Reading nanobody swaps against ribosomal protein uL23

The target is large ribosomal subunit protein uL23 from Onion yellows phytoplasma, or possibly one domain of it.

Target sequence: MNKYYDLVKAPIITELTNKLIERQNKYTFKVAKTANKVEIKKALESIFQVKVLSVNTRNVLPQFKRKGKFEGYTSGYKKAICKVAPGQKIEILANE

Starting nanobody sequence: EVQLVESGGGLVQAGGSLRLSCVASGIDSLAPSMAWYRQPPGNERDWVATIFRNIKAYADSVKGRFTVSRDNAKNTLYLQMNSLEPEDTATYYCWDNLRKIWGQGTLVTVSS

Backbone model:
Amino acid sequence: MNKYYDLVKAPIITELTNKLIERQNKYTFKVAKTANKVEIKKALESIFQVKVLSVNTRNVLPQFKRKGKFEGYTSGYKKAICKVAPGQKIEILANE
Amino acid sequence: EVQLVESGGGLVQAGGSLRLSCVASGIDSLAPSMAWYRQPPGNERDWVATIFRNIKAYADSVKGRFTVSRDNAKNTLYLQMNSLEPEDTATYYCWDNLRKIWGQGTLVTVSS
């Protein structure tokens, strides 16, 4: 169980990802770079008690960033786009 | 020993509201993933809602009417139920997804 909590890092919230939710019931997450599609499916199903029909992943490479006086590269991550079964929803934009 | 105790159930008219509470004892903090299930009379236990950290998931039948929330300082999980329908009649159970334990349940009856 604890390994699944570490595998799913954070939701990715953009205008495009919101459209994926509305149109296709697909949810986008940052996941551990080492996670494969099967592990991601199992993690989401275990954490949320939803059924995941498909997972597509994409590696996001480290990017150079400048924030005020700080410079460096972001850690890369893996992006997962996960289709959830009809009749189930994940609420991503909660303010709690 | 760890226990989950639900409360807040009762008889309510259709269209009404109830707030269920689930108090966890014997632990320092709620699990990162906590859920509500319900068991209608004579039926299997059905998933209702999950909260994982600040992310919530719902069965489509309750989305927009029910809200799951938590108060970590009180080790308490909540389910706010609005616009109740007779089909929501069930015993509601709290589920600790880390420890795999159920609460005792609280009965909600929605009359027409």

The site on the target combines helical residues (Tyr5, Ser46, Ile47, Phe48), strand residues (Pro11 and Gln88 through Glu91) and nearby loop residues such as Met1, Gln49 and Gly87. Numbering runs sequentially along each chain, with no antibody scheme. All structures and effects here come from computer prediction, and none is measured. Each design is built on the best one so far, called the reference, and compared with it. Swaps are always in the nanobody.

The first design changes phenylalanine 52 to serine and asparagine 54 to phenylalanine, and is predicted to be very harmful. The model no longer places the nanobody reliably. Phe52, in CDR2, lies against the target's Tyr5, Ile47 and Phe48, while Asn54 only grazes the target. A small polar serine probably cannot cover that hydrophobic patch, although the two swaps can't be separated.

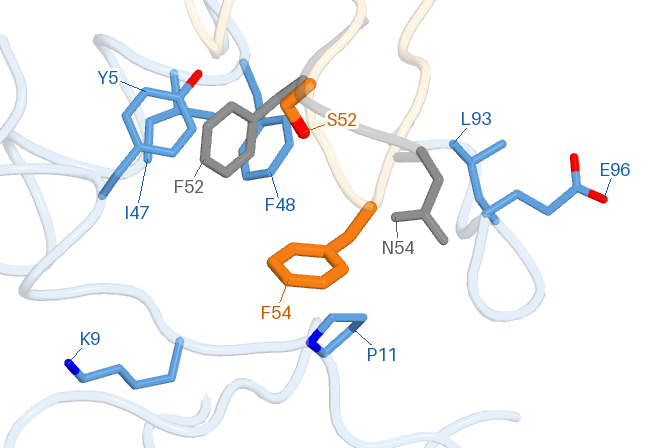
Phenylalanine 52 to serine and asparagine 54 to phenylalanine near target Tyr5, Ile47 and Phe48, with old side chains gray, new ones orange and target residues blue. These views use one predicted model apiece and draw its polar contacts as dashes; the discussion ignores those that don't recur across predictions.

Changing alanine 57 to tryptophan and tyrosine 58 to aspartate is predicted to impair binding severely, leaving no dependable pose. Ala57 sits against the target's Phe48 and Ile90, where tryptophan may not fit. Tyr58 pairs its backbone with target Lys89 and rests against Glu91, whose charge could repel an aspartate.

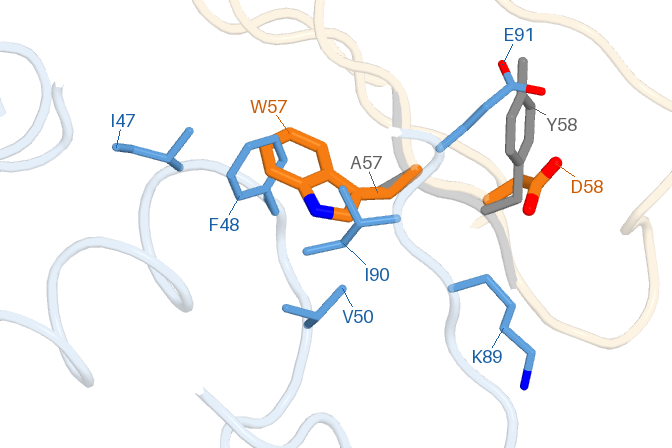
Alanine 57 to tryptophan and tyrosine 58 to aspartate, overlaid on the earlier pose near target Phe48, Ile90 and Glu91.

Serine 33 to leucine with leucine 98 to tryptophan is computed to be strongly unfavorable, and the complex becomes uncertain. Ser33, in CDR1, touches the target's Tyr5 and hydrogen bonds to its Ile47 backbone, something a leucine side chain cannot do. Leu98, in CDR3, touches target Met1, and the extra bulk there may also matter.

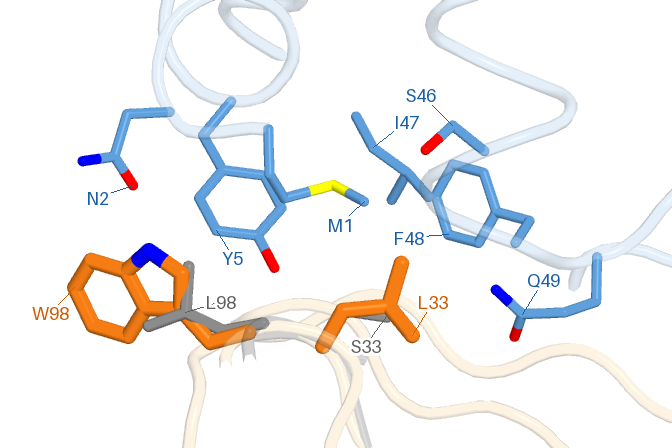
Serine 33 to leucine and leucine 98 to tryptophan, overlaid on the earlier pose near target Met1, Tyr5 and Ile47.

With phenylalanine 52 to leucine and arginine 53 to isoleucine, the nanobody is predicted to bind far more weakly and has no settled position. Leucine keeps position 52 hydrophobic but gives up the flat ring. Arg53 only brushes target Tyr5, Val8 and Lys9, so the ring seems the likelier loss.

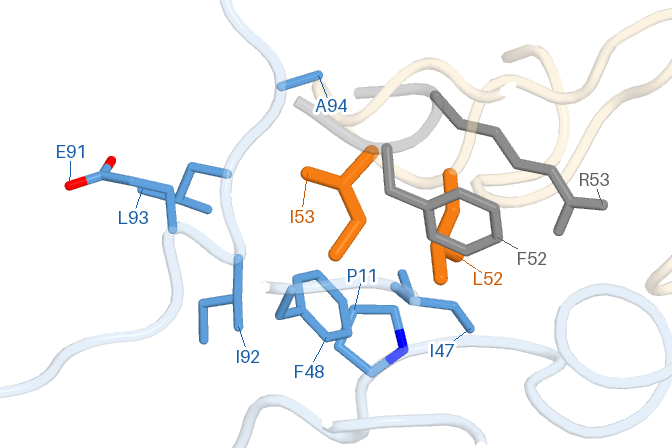
Phenylalanine 52 to leucine and arginine 53 to isoleucine near target Pro11, Ile47 and Phe48.

Phenylalanine 52 to tyrosine with leucine 98 to glutamate is predicted to improve binding. Tyr52 keeps the ring against target Tyr5, Ile47 and Phe48, and Glu98 still touches Met1. Elsewhere, the nanobody's Asp60 gains a hydrogen bond to the target's Gly87 backbone, while its Lys56 loses a salt bridge to Glu96. These contacts don't clearly explain the gain or say which swap supplies it. Both carry forward into the new reference.

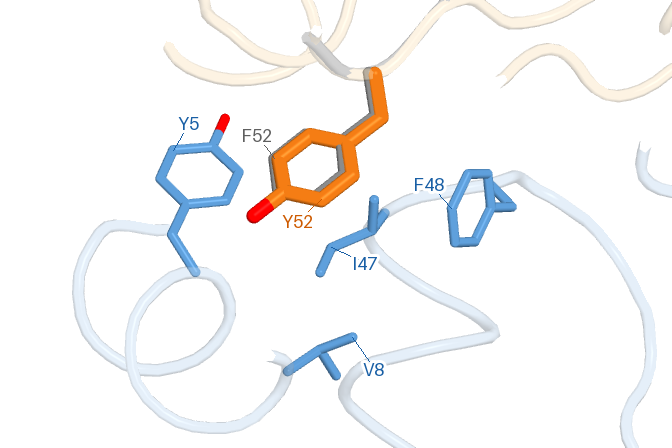
Phenylalanine 52 to tyrosine beside target Tyr5, Val8, Ile47 and Phe48.

The next design, threonine 50 to leucine and tyrosine 52 to histidine, is predicted to be very harmful, with no trustworthy pose. Thr50, in CDR2, touches target Phe48 and hydrogen bonds to its backbone and to Gln49. Leucine lacks the hydroxyl for such bonds, and histidine offers the patch a smaller, more polar ring. Either could be responsible.

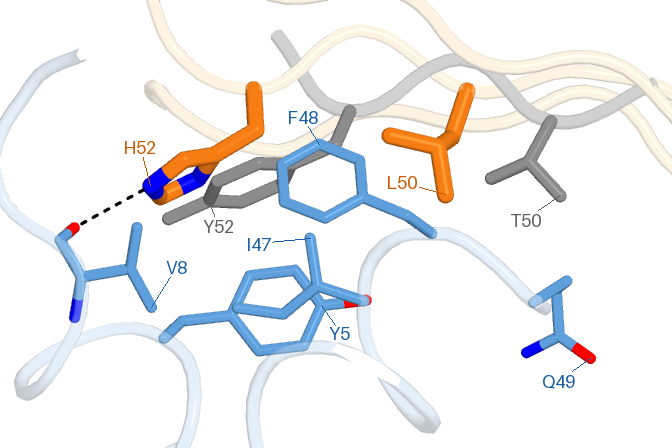
Threonine 50 to leucine and tyrosine 52 to histidine near target Tyr5, Ile47, Phe48 and Gln49.

Serine 33 to asparagine plus asparagine 97 to glycine is predicted to impair binding greatly, and the placement is again unreliable. Both original residues hydrogen bond to the target's helix backbone, Ser33 at Ile47 and Asn97, from CDR3, at Ser46. Glycine has no side chain to offer, and asparagine at 33 may have the wrong reach.

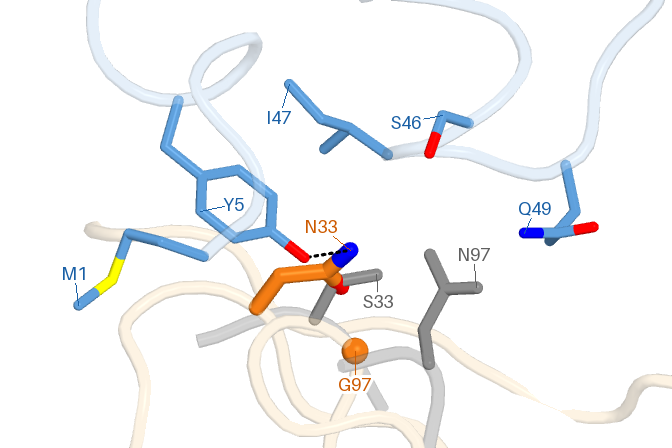
Serine 33 to asparagine and asparagine 97 to glycine near target Ser46 and Ile47.

Tyrosine 52 to arginine and isoleucine 55 to leucine give a design predicted to bind much more weakly, without a clear pose. Arginine brings charge and flexibility to the hydrophobic patch. Ile55, in CDR2, leans on target Pro11 and Phe48, and even leucine's different branching might disturb that fit.

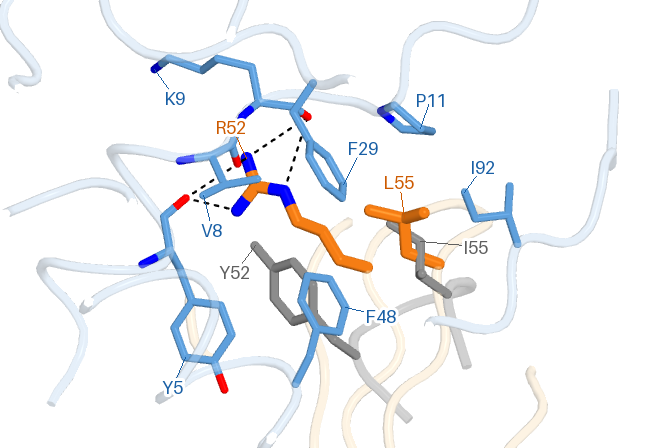
Tyrosine 52 to arginine and isoleucine 55 to leucine near target Tyr5, Pro11 and Phe48.

Tyrosine 52 to aspartate with asparagine 54 to threonine is computed to be highly unfavorable, and no convincing complex forms. Asn54 makes only a glancing contact with target Asn95. The likelier cause is a short, charged side chain where the ring covered Tyr5, Ile47 and Phe48.

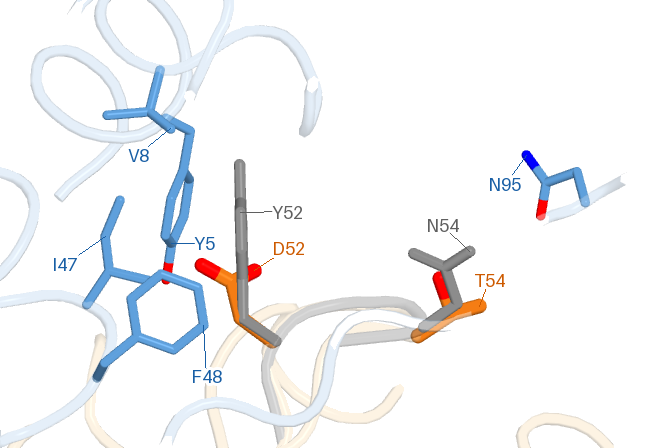
Tyrosine 52 to aspartate and asparagine 54 to threonine, overlaid on the earlier pose near target Tyr5, Phe48 and Asn95.

Swapping tyrosine 52 to glycine and alanine 59 to proline is predicted to be very harmful, leaving the pose undefined. Glycine removes the ring's contacts altogether. Ala59 scarcely meets target Gly87, but proline could strain the backbone between Tyr58 and Asp60, which both bond to the target's main chain.

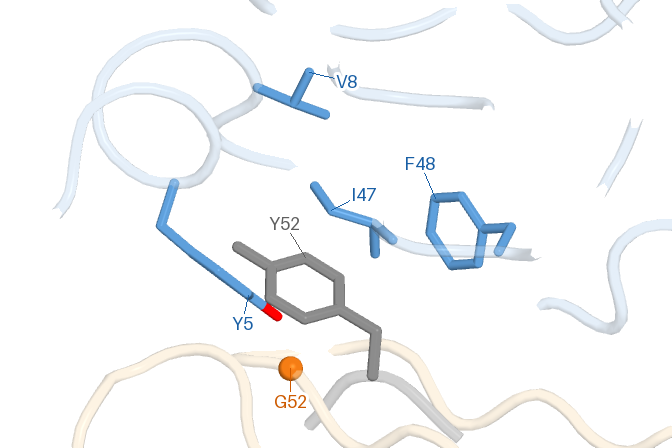
Tyrosine 52 to glycine beside target Tyr5, Val8, Ile47 and Phe48.

Tyrosine 52 to phenylalanine with asparagine 97 to glutamate is predicted to impair binding sharply. The nanobody shifts, taking Phe52 to target Ile13, Thr14, Glu15 and Asn18. Glu97 forms a salt bridge with Lys30 in place of the bond to Ser46. Framework Trp47 leaves target Val50 and Gln88, and Thr50 loses its bond to Phe48. Since the starting design accommodates Phe52, suspicion falls on Glu97, which cannot donate a side-chain hydrogen bond as asparagine can.

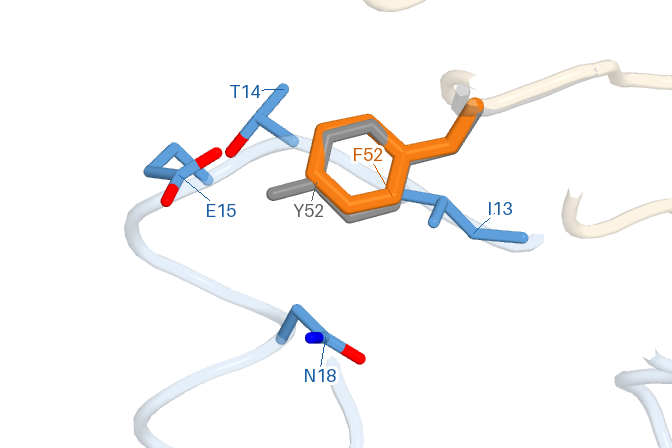
Tyrosine 52 to phenylalanine near target Ile13, Thr14, Glu15 and Asn18, with the old binder overlaid on the new pose.

Serine 33 to phenylalanine and asparagine 97 to tyrosine are together computed to be very unfavorable, with no reliable placement. Large rings replace the compact polar groups that bond to the target backbone at Ile47 and Ser46. They plausibly break those bonds and crowd the helix.

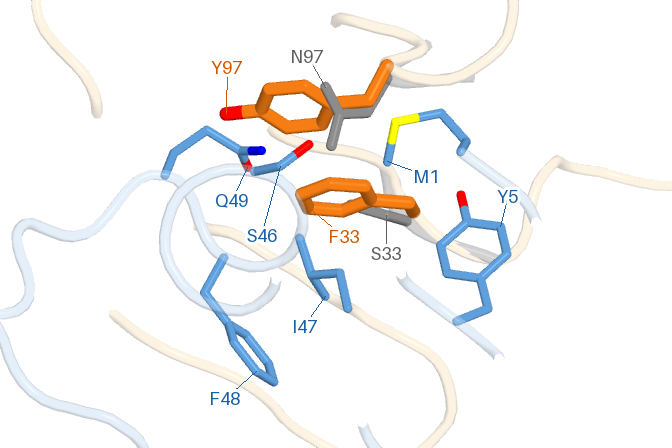
Serine 33 to phenylalanine and asparagine 97 to tyrosine, overlaid on the earlier pose near target Tyr5, Ser46 and Ile47.

A design with threonine 50 to serine and tyrosine 52 to glycine is predicted to bind far more weakly, and its pose is uncertain. Serine keeps a hydroxyl for target Phe48 and Gln49 but drops a methyl group. Losing the whole ring at 52 could be enough alone, so this says little about serine at 50.

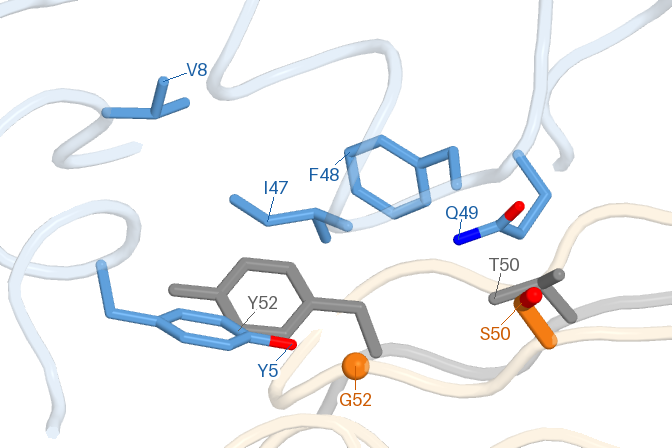
Threonine 50 to serine and tyrosine 52 to glycine near target Tyr5, Ile47, Phe48 and Gln49.

Serine 33 to glycine with tyrosine 58 to phenylalanine is predicted to be very harmful, and the model cannot settle on a complex. Each swap removes a hydroxyl. Phenylalanine should still allow the backbone pairing with target Lys89 and the ring contact with Glu91, so the Ser33 bond to Ile47 looks like the greater loss.

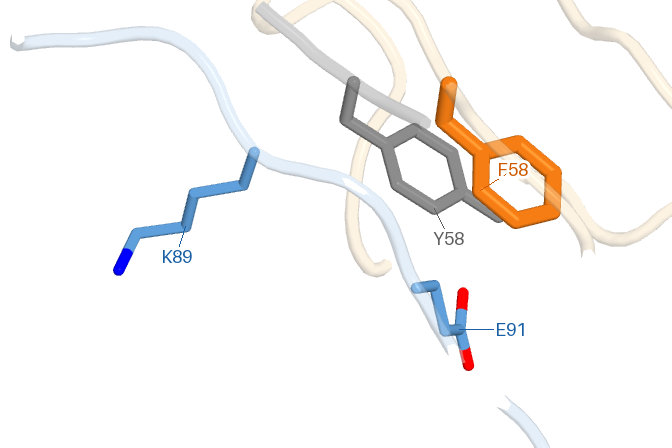
Tyrosine 58 to phenylalanine beside target Lys89 and Glu91.

With proline 32 to leucine and alanine 59 to asparagine, the nanobody is predicted to bind more tightly. Leu32, in CDR1, touches target Tyr5 as proline does, and Asn59 remains marginal near Gly87. Glu98 now touches Tyr5 and hydrogen bonds to it, while Asp60 gives up a bond to the Gly87 backbone. Replacing the rigid proline may let the loops settle around Tyr5, though neither swap is tested alone. Both carry forward, and this becomes the reference.

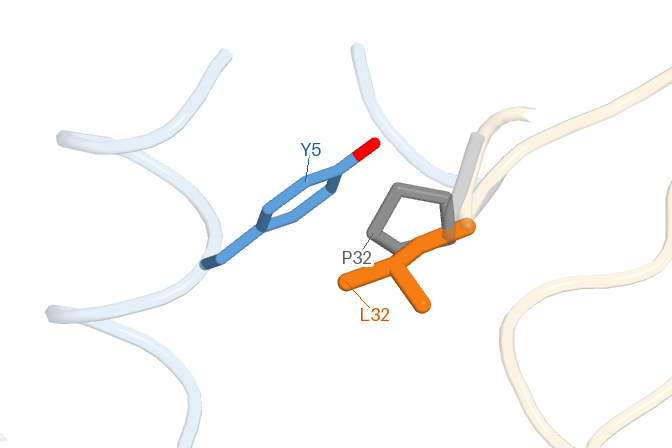
Proline 32 to leucine beside target Tyr5.

Lysine 56 to glutamate and glutamate 98 to tyrosine are predicted to impair binding heavily, leaving no credible pose. Lys56 pairs its backbone with target Glu91, so the charge reversal puts two acids close together. Tyrosine at 98 may also be too bulky to reproduce glutamate's fit against Met1 and its hydrogen bond to Tyr5.

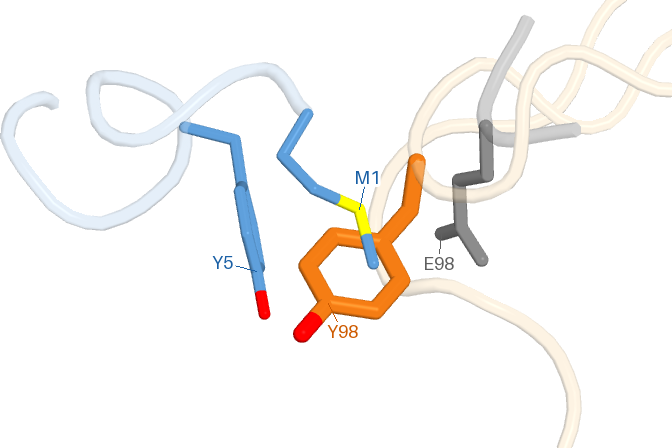
Glutamate 98 to tyrosine beside target Met1 and Tyr5.

Serine 33 to aspartate with asparagine 54 to tyrosine is computed to be strongly unfavorable. Asp33 hydrogen bonds to target Tyr5 and touches Ile47, but loses serine's bond to the Ile47 backbone. Tyr54 reaches Pro11, where Asn54 has no steady contact. Meanwhile Leu32 leaves Tyr5, and Asp60 loses its contact and salt bridge with target Lys89. The new contacts apparently fail to repay those losses.

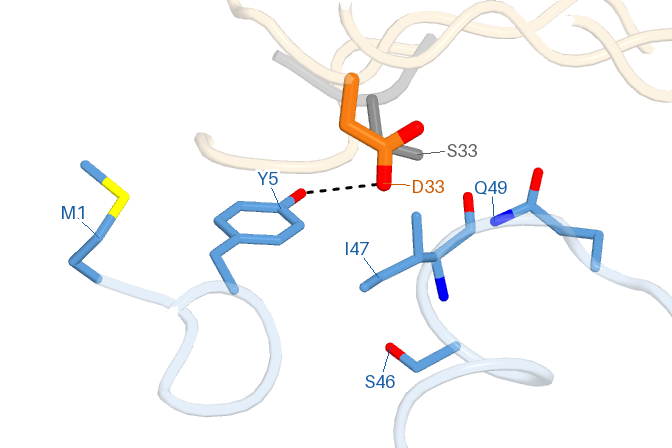
Serine 33 to aspartate near target Tyr5, Ser46 and Ile47.

Tyrosine 52 to histidine with tyrosine 58 to lysine is predicted to bind much more weakly. His52 bonds to the backbone of target Tyr5 and Val8 but leaves Phe48. Lys58 forms a salt bridge with Glu91, while the backbone pairing with Lys89 disappears. The nanobody shifts, gaining contacts through Tyr37, Trp47 and Thr50, but Ser33 loses its bond to Ile47 and Trp47 leaves Val50 and Gln88. Attractive new pairs seem to count for little when the original alignment is lost.

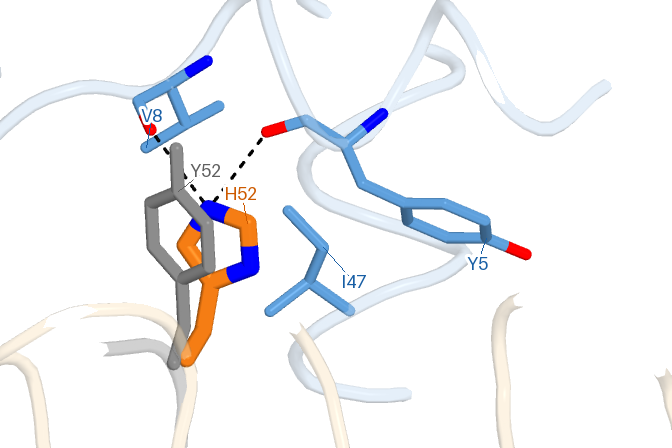
Tyrosine 52 to histidine near target Tyr5, Val8 and Ile47, with the old binder overlaid on the new pose.

The best design overall carries proline 32 to leucine, phenylalanine 52 to tyrosine, alanine 59 to asparagine and leucine 98 to glutamate. It is predicted to bind far more tightly than the start, with a confidently modelled interface.

Final nanobody sequence: EVQLVESGGGLVQAGGSLRLSCVASGIDSLALSMAWYRQPPGNERDWVATIYRNIKAYNDSVKGRFTVSRDNAKNTLYLQMNSLEPEDTATYYCWDNERKIWGQGTLVTVSS

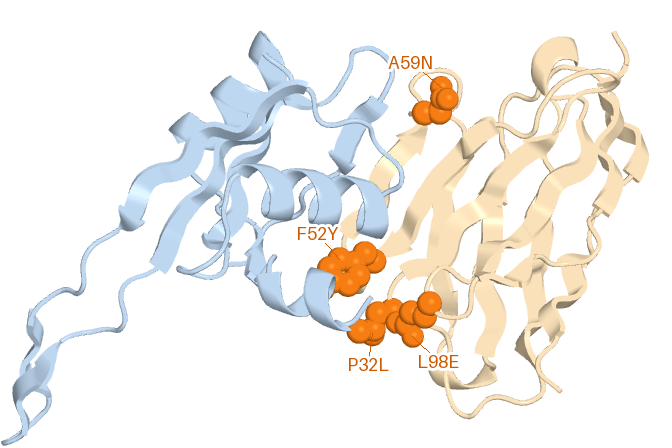
The final complex, with the target pale blue, the nanobody pale orange and side chains that differ from the start as orange spheres.

Because every design changes two residues, preferences at single positions are inferences. The predictions favor a tyrosine or phenylalanine ring at nanobody position 52, covering the target's Tyr5, Ile47 and Phe48, with Ile55 and a small Ala57 completing the cover of Phe48. They favor compact hydrogen bond donors, Ser33, Thr50 and Asn97, facing the target backbone from Ser46 to Phe48. Around target Tyr5, the preferred combination includes Leu32 and Glu98.

Along the target's strand, the favored design keeps the backbone bonds from nanobody Lys56, Tyr58 and Asp60, along with the Asp60 salt bridge to Lys89. Framework Trp47 stays against target Gln49, Val50 and Gln88. The predictions argue against small, aliphatic or strongly polar replacements at 52, any of the tested swaps at 33 or 97, bulk at 57, acids near target Glu91, and new salt bridges gained at the cost of the existing pose.